Student: The target is an HTH arsR-type domain-containing protein from Pseudomonadota, with this sequence: MTETHQPCCTELPEMSSEQLARLASLFRLLGDEGRLKLVMACIDAPQPVCCLSEISGMSQPLTSHHLRGLREARILKSSRRGKQVLYELDDHHIRHVVLDLASHVLEPCD

The starting binder is a nanobody: EVQLLESGGGEVQPGGSLRLSCAASGFTFSTYGISWYRQAPGKQREWVSYITRPNLTFYAESVKGRFTISRDNAKNTLYLQMSSLRAEDTAVYYCAKPSSNPPDSDDRSGLFVWGQGTLVTVKP

Predicted structure:
Amino acid sequence: MTETHQPCCTELPEMSSEQLARLASLFRLLGDEGRLKLVMACIDAPQPVCCLSEISGMSQPLTSHHLRGLREARILKSSRRGKQVLYELDDHHIRHVVLDLASHVLEPCD
Amino acid sequence: EVQLLESGGGEVQPGGSLRLSCAASGFTFSTYGISWYRQAPGKQREWVSYITRPNLTFYAESVKGRFTISRDNAKNTLYLQMSSLRAEDTAVYYCAKPSSNPPDSDDRSGLFVWGQGTLVTVKP
């Protein structure tokens, strides 16, 4: 039995040139290797800044700078646990895009 | 109850290899990124490696090219393959999972659930 579940998108969204520019800007933010490492490190769970600094290999001040930019662009969101600030993906759309592209890159060759 | 159990530690000569395992239970293993940490005698616990879903991997500079993190979701097991071991790799190795409900605390160790650790000794 063939199981086929079509993607639900049967209509393409209409985008103004302003909306397209905003979308392009989002991809440019994700295209920086350092920022991408931070986003990928947050894929599964909230992460404190010190852990993100370790994972990315950037200093804590530079890591914090990038995290604020990613938060302002609503790619990440932050929350507080005691004195720790944690970052995580802002919504499921960013998660899906990043995971789909990561899966594409990681597919084994047959 | 969330449990993480490390194994595979032991004594090895410099240049040798070991494979550590971390058996996980009490949570949906496949939905979490999991880390390895280590603590040498008299030193602070330091990060070693991290693997995400679906397997993006990160390494501390000191272990890049020598250690490989991996996971087997069917066995709920995290691995650390260590090669080209050096005396400075001697430490207790821990796996760590983000806590689902971390306490409001100044201590960052409460943000994780830790295993009991496995000792790796690289002889001089």

Where do they meet?

Tutor: Numbering each chain sequentially, without an antibody scheme, the binder's CDR2 loop and framework Trp47 cover a largely helical target patch that includes Met40, Ala41, Ile55 and Leu99, with Asp44 alongside. CDR3 reaches target Pro48, Cys50 and Cys51, and the strands and turn around Arg81 to Gln84. All the structures and outcomes here are computed rather than measured, so they only predict binding.

Student: What happens with valine in place of Leu111? That CDR3 leucine rests against target Pro48 and Gln84.

Tutor: The modelled interface deteriorates, and leucine stays. The variant has no reliable pose, so its contacts are unknown. Valine is shorter and branches nearer the backbone, so it may fail to reach the same surface.

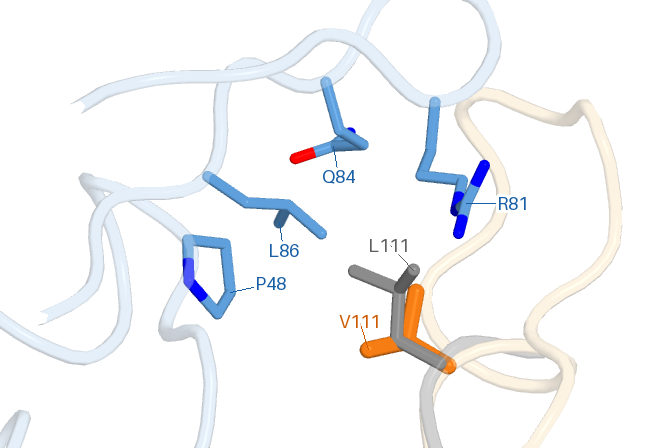
Valine in place of Leu111, overlaid on the earlier pose near target Pro48 and Gln84, with the old side chain gray, the new one orange and target residues blue. Dashes in these pictures mark polar contacts in a single prediction; the description keeps to bonds found in a majority of the models.

Student: And tryptophan in place of Leu111, putting something larger against target Pro48 and Gln84?

Tutor: The modelled interface deteriorates sharply, again without a dependable pose. The double ring may be too bulky. Together, these steps suggest a space suited to leucine's size and shape.

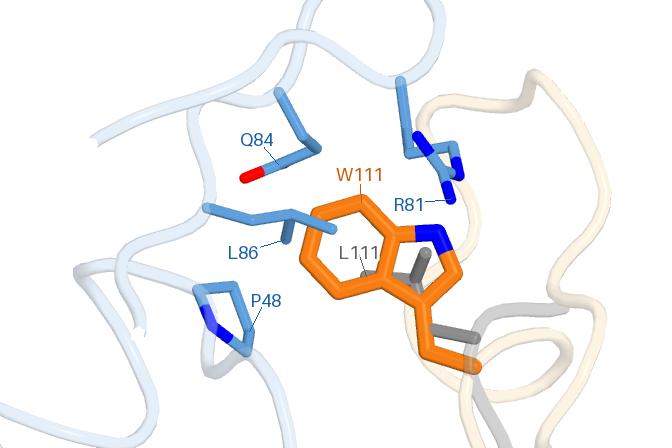
Tryptophan in place of Leu111, near target Pro48, Arg81, Gln84 and Leu86.

Student: Take asparagine in place of Asp104 and tryptophan in place of Asp106. In CDR3, Asp104 grazes target Arg81 and Gly82, while Asp106 lies against target Lys83 and forms a salt bridge with it.

Tutor: There is a large deterioration, and the binder cannot be placed with confidence. Trading a charge pair for a bulky ring could be responsible, but this step cannot separate the two substitutions.

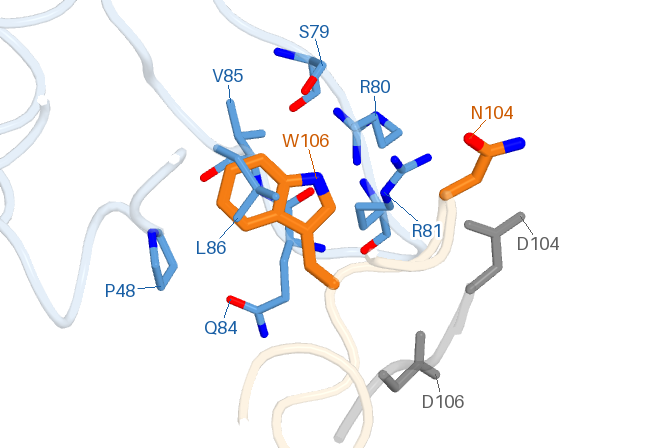
Asparagine in place of Asp104 and tryptophan in place of Asp106, overlaid on the earlier pose near target Arg81 and Gln84.

Student: What about isoleucine in place of Pro98, which sits against target Ala45 at the start of CDR3?

Tutor: The modelled interface improves greatly, and this becomes the working design. Ile98 only brushes target Pro46, Gln47 and Pro48, but contacts shift further along the loop. Binder Ser105 gains backbone-to-backbone hydrogen bonds with target Arg81 and Lys83. Binder Asp104 settles against that arginine as Pro102 loses its packing there, and Asp106 loses its salt bridge. Proline restricts the backbone, so removing it probably lets CDR3 align with the target's strand.

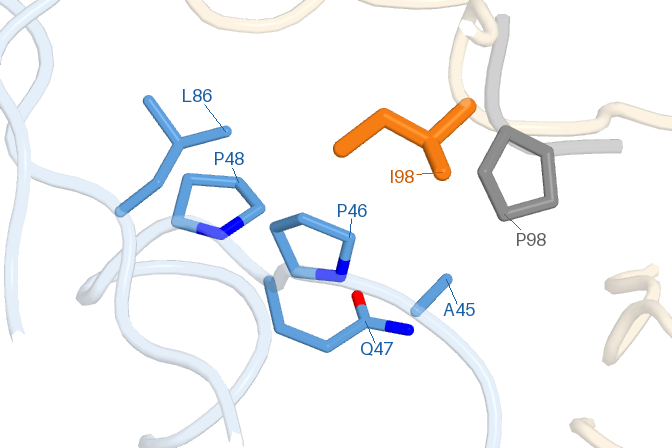
Isoleucine in place of Pro98, near target Ala45, Pro46, Gln47 and Pro48.

Student: Now serine in place of Thr31, a CDR1 residue that skims target Asp44, and threonine in place of Ser105, which makes those backbone bonds?

Tutor: The modelled interface is essentially unchanged, and neither is kept. Both positions retain their contacts, while binder Arg53 and Pro54 gain packing against target Asp44 and Ile43, respectively. Position 105 bonds through its backbone, which may explain its tolerance.

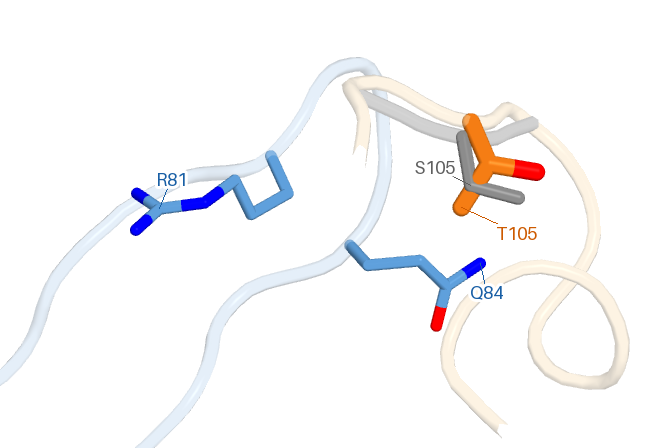
Threonine in place of Ser105, near target Arg81 and Gln84.

Student: In CDR2, Thr52 leans on target Ile43. How does isoleucine in place of Thr52 fare?

Tutor: The modelled interface deteriorates markedly, so threonine stays. Ile52 touches target Ala41, Ile43 and Asp44, but binder Tyr50 loses its hydrogen bond to the target's Ala41 backbone, and binder Arg53 its backbone bond to target Asp44. The larger, nonpolar side chain seems to disrupt its neighbours' polar contacts, which new packing elsewhere does not offset.

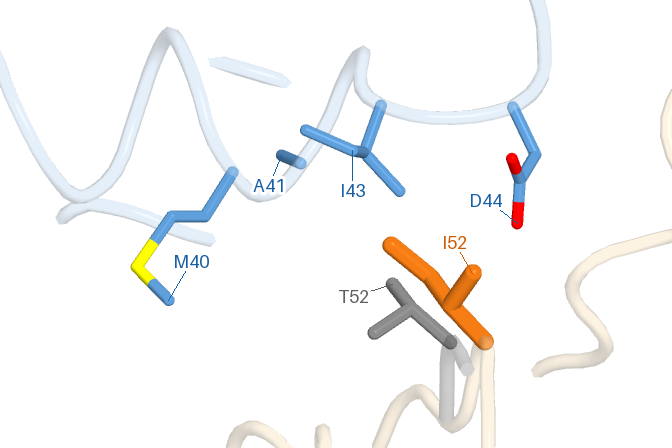
Isoleucine in place of Thr52, near target Met40, Ala41, Ile43 and Asp44.

Student: What of serine in place of Tyr32, a CDR1 residue in only faint contact with target Asp44?

Tutor: This improves the modelled interface and joins the working design. Ser32 is just as peripheral, but target Asp44 gains a hydrogen bond from binder Thr52 and packing from Arg53, while losing its bond to binder Gly33. Removing the ring may let CDR2 settle around the aspartate.

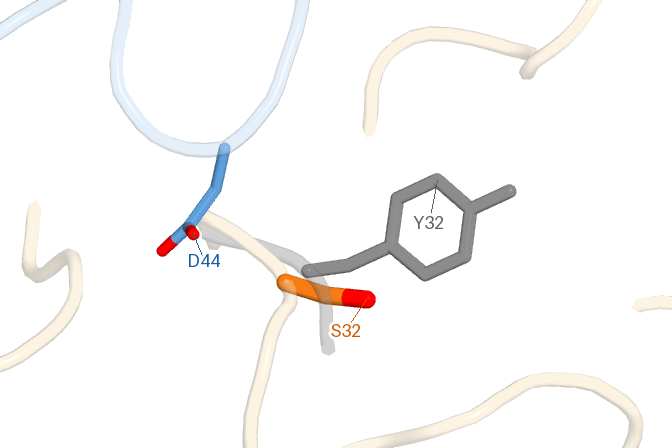
Serine in place of Tyr32, near target Asp44.

Student: With Thr52 now hydrogen-bonded to target Asp44, what does isoleucine in place of Thr52 do?

Tutor: Again the modelled interface deteriorates steeply. Isoleucine touches the same residues as before, but its side chain cannot hydrogen-bond. Binder Arg53 loses its backbone bond and packing with target Asp44, and binder Pro54 leaves target Leu99. Both attempts suggest that a small polar residue fits here.

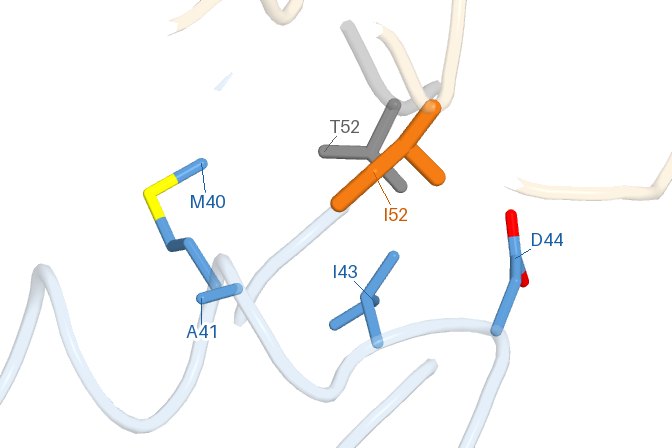
Isoleucine in place of Thr52, beside target Ala41, Ile43 and Asp44.

Student: Consider aspartate in place of Ser99 and arginine in place of Ser100. Neither CDR3 serine has a steady target contact.

Tutor: The modelled interface improves, and both are carried forward. Asp99 grazes target Pro46, and Arg100 lies near target Arg95, a pairing of like charges that hardly explains a gain. However, binder Pro102 gains packing against target Pro46 and Leu86, so the benefit may come through loop shape. Neither substitution can be credited alone.

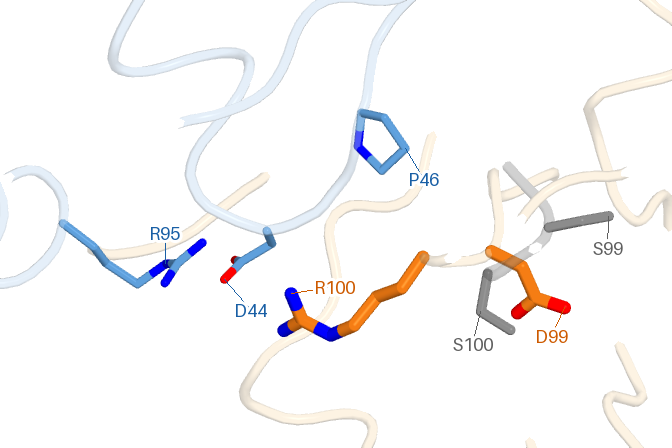
Aspartate in place of Ser99 and arginine in place of Ser100, near target Asp44, Pro46 and Arg95.

Student: And histidine in place of Asp107, which just reaches target Gln84 from CDR3?

Tutor: The modelled interface holds level, and aspartate stays. Histidine makes the same glancing contact, so this side chain probably contributes little.

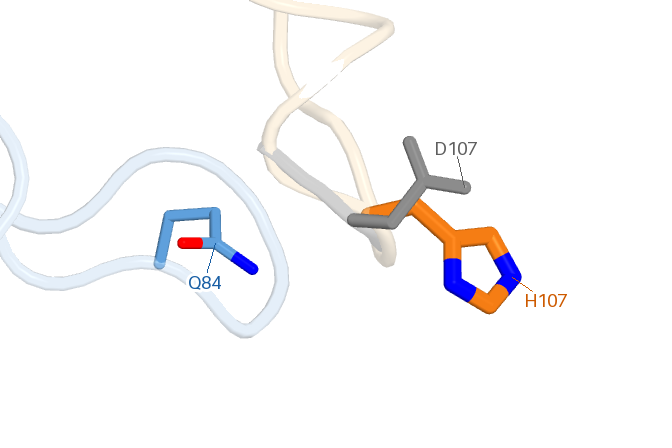
Histidine in place of Asp107, near target Gln84.

Student: What about tyrosine in place of Ser32 with aspartate in place of Pro102? Ser32 skims target Asp44, while Pro102 nestles among target Pro46, Arg81 and Leu86, its backbone bonding to that arginine.

Tutor: A large deterioration follows, and neither is kept. Tyr32 has no stable contact, and Asp102 keeps the backbone bond but loses the packing. CDR2 also loses contacts with target Ala41 and Leu99. Losing proline's ring is a plausible cause, though tyrosine was already the less favored residue at 32.

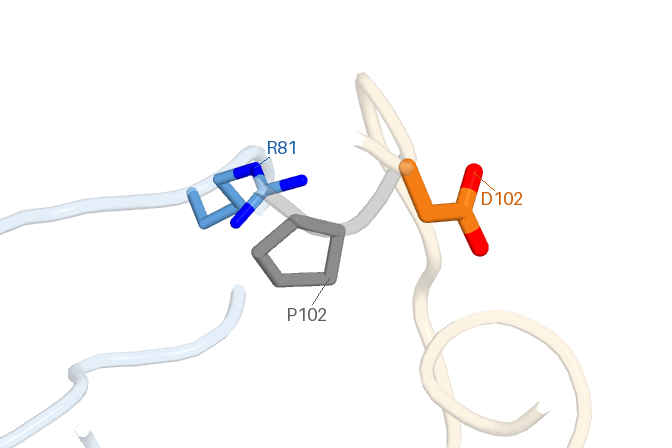
Aspartate in place of Pro102 near target Arg81, with the old binder overlaid on the new pose.

Student: How about asparagine in place of Asp104 alone? The aspartate now lies against target Arg81 and Gly82.

Tutor: The modelled interface is much the same, so the working design stands. Asparagine keeps both contacts and adds a hydrogen bond to the target's Gly82 backbone. The charge seems dispensable, which casts suspicion on Trp106 in the earlier pair, although the loop has since changed.

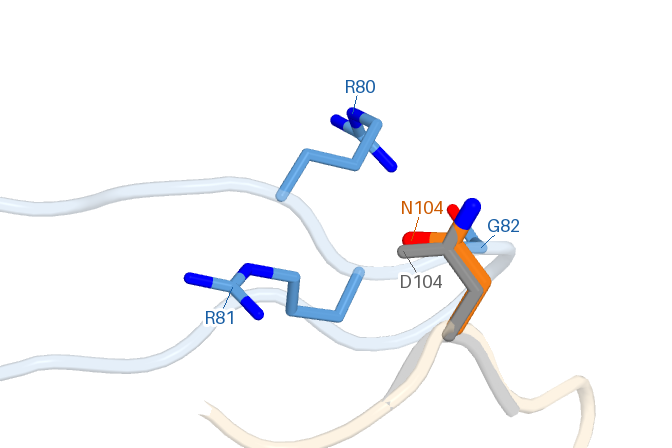
Asparagine in place of Asp104, near target Arg80, Arg81 and Gly82.

Student: Then leucine in place of Thr31 and isoleucine in place of Arg108? Thr31 brushes target Asp44, and Arg108, in CDR3, contacts target Cys50 and Cys51 and forms a salt bridge with target Glu54.

Tutor: There is no appreciable change, and neither is adopted. Leu31 remains marginal. Ile108 gives up the salt bridge and rests on target Pro48, Cys50 and Gln84, so nonpolar packing may compensate for the lost charge pair.

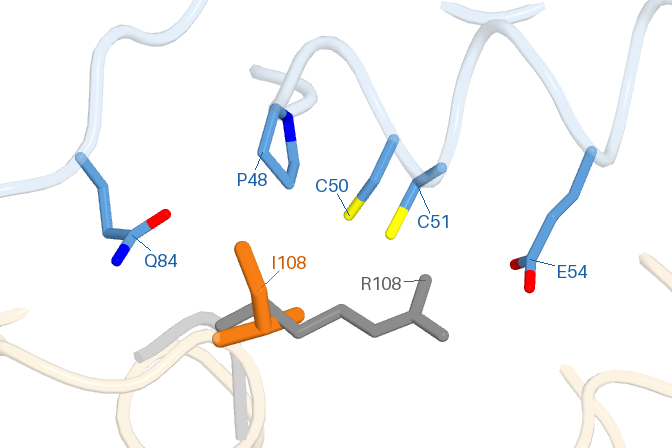
Isoleucine in place of Arg108, near target Pro48, Cys50, Cys51, Glu54 and Gln84.

Student: What does aspartate in place of Pro102 do by itself, given proline's contacts with target Pro46, Arg81 and Leu86?

Tutor: The modelled interface deteriorates severely. Asp102 scarcely reaches target Arg81, which loses its hydrogen bond with binder Asn101, though it gains backbone bonds from binder Asp99 and Arg100. This substitution is thus enough for a large loss. Proline's packing and rigidity probably matter more than an opposite charge near the arginine.

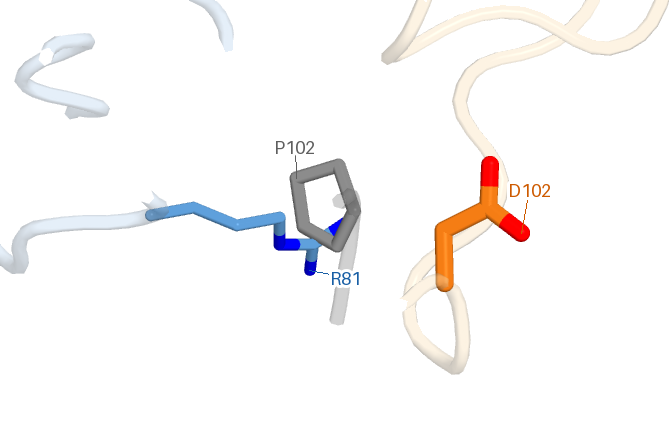
Aspartate in place of Pro102 beside target Arg81, with the earlier binder superimposed on the new pose.

Student: And next door, aspartate in place of Asn101, which hydrogen-bonds to target Arg81?

Tutor: That leaves the modelled interface about where it was, and asparagine stays. The hydrogen bond becomes a salt bridge, whose added attraction may be cancelled by the cost of stripping water from a charge.

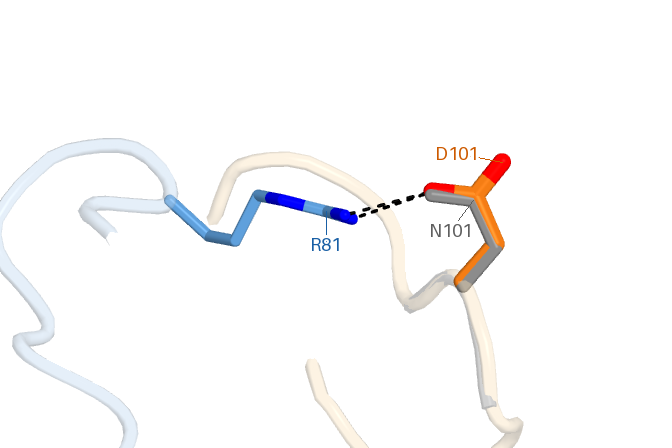
Aspartate in place of Asn101, near target Arg81.

Student: In CDR2, take glutamate in place of Arg53 and methionine in place of Leu56. Arg53 touches target Leu99 and holds target Asp44 by packing, a backbone bond and a salt bridge, but sits near target Arg95. Leu56 meets target Met40.

Tutor: The modelled interface deteriorates, and both are dropped. Met56 keeps leucine's contact. Glu53 keeps the backbone bond and pairs with target Arg95, but puts negative charge beside target Asp44. Binder Thr52 loses its bond to that aspartate, and Tyr50 its hold on target Ala41. The charge reversal is the likelier cause, though it is not isolated.

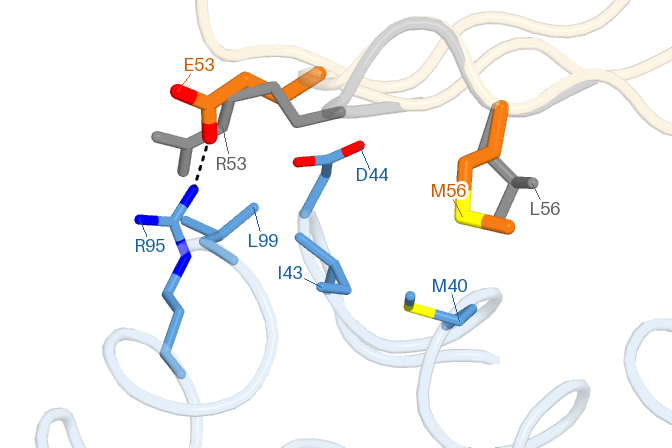
Glutamate in place of Arg53 and methionine in place of Leu56, near target Met40, Asp44 and Arg95.

Student: What about histidine in place of Phe58 and asparagine in place of Asp106? Phe58, in CDR2, lies on target Lys37 and Ile55, while Asp106 touches target Lys83 and has a backbone bond to target Gln84.

Tutor: The modelled interface deteriorates greatly, leaving no trustworthy pose. Smaller, more polar histidine may suit that nonpolar contact poorly, but either substitution could be responsible.

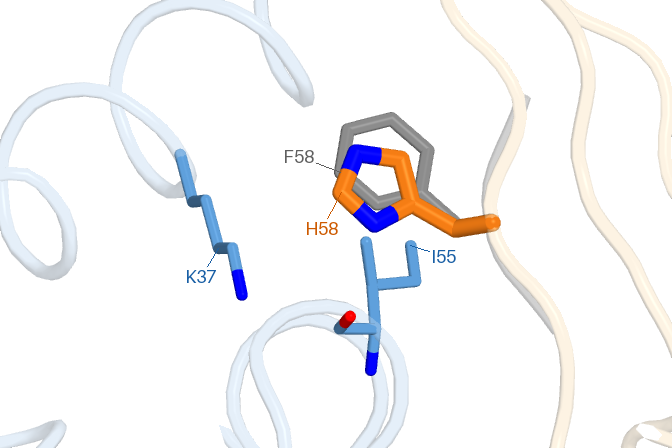
Histidine in place of Phe58, overlaid on the earlier pose near target Lys37 and Ile55.

Student: Which design comes out best overall?

Tutor: The one carrying Ser32, Ile98, Asp99 and Arg100, whose interface is confidently modelled and far better than the starting one: EVQLLESGGGEVQPGGSLRLSCAASGFTFSTSGISWYRQAPGKQREWVSYITRPNLTFYAESVKGRFTISRDNAKNTLYLQMSSLRAEDTAVYYCAKIDRNPPDSDDRSGLFVWGQGTLVTVKP

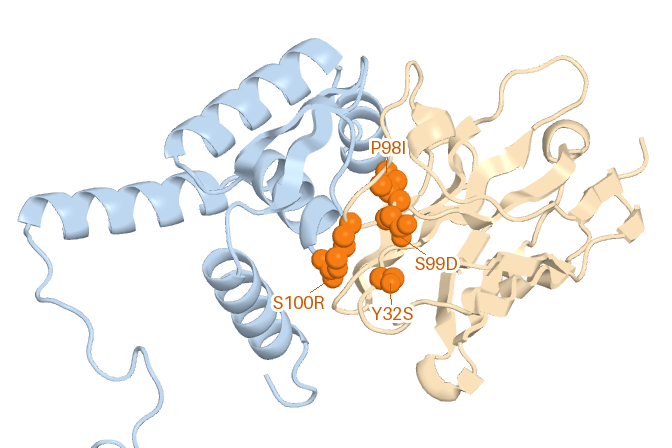
The whole final complex, with the target pale blue, the binder pale orange and side chains that differ from the start as orange spheres.

Student: So what does this target want from a binder?

Tutor: On the target's helices, the predictions favor aromatic and nonpolar side chains, supplied by binder Trp47, Tyr50, Pro54, Leu56, Phe58 and Phe112. Around target Asp44, they favor small, polar Thr52 and probably positive Arg53, with a small residue at 32.

In CDR3, they favor isoleucine over proline at 98, Asp99 and Arg100 as a pair, proline at 102 and leucine at 111. This loop covers target Pro46, Pro48 and Leu86 and pairs its backbone at 105 with target Arg81 and Lys83. Binder positions 31, 101, 104, 105, 107 and 108 tolerate the substitutions tried.

The predictions disfavor isoleucine at 52, aspartate at 102, and valine or tryptophan at 111. Paired steps also suggest caution about reversing the charge at 53 or replacing Phe58 or Asp106. Overall, they favor close fit and intact neighbouring hydrogen bonds over new charge pairs.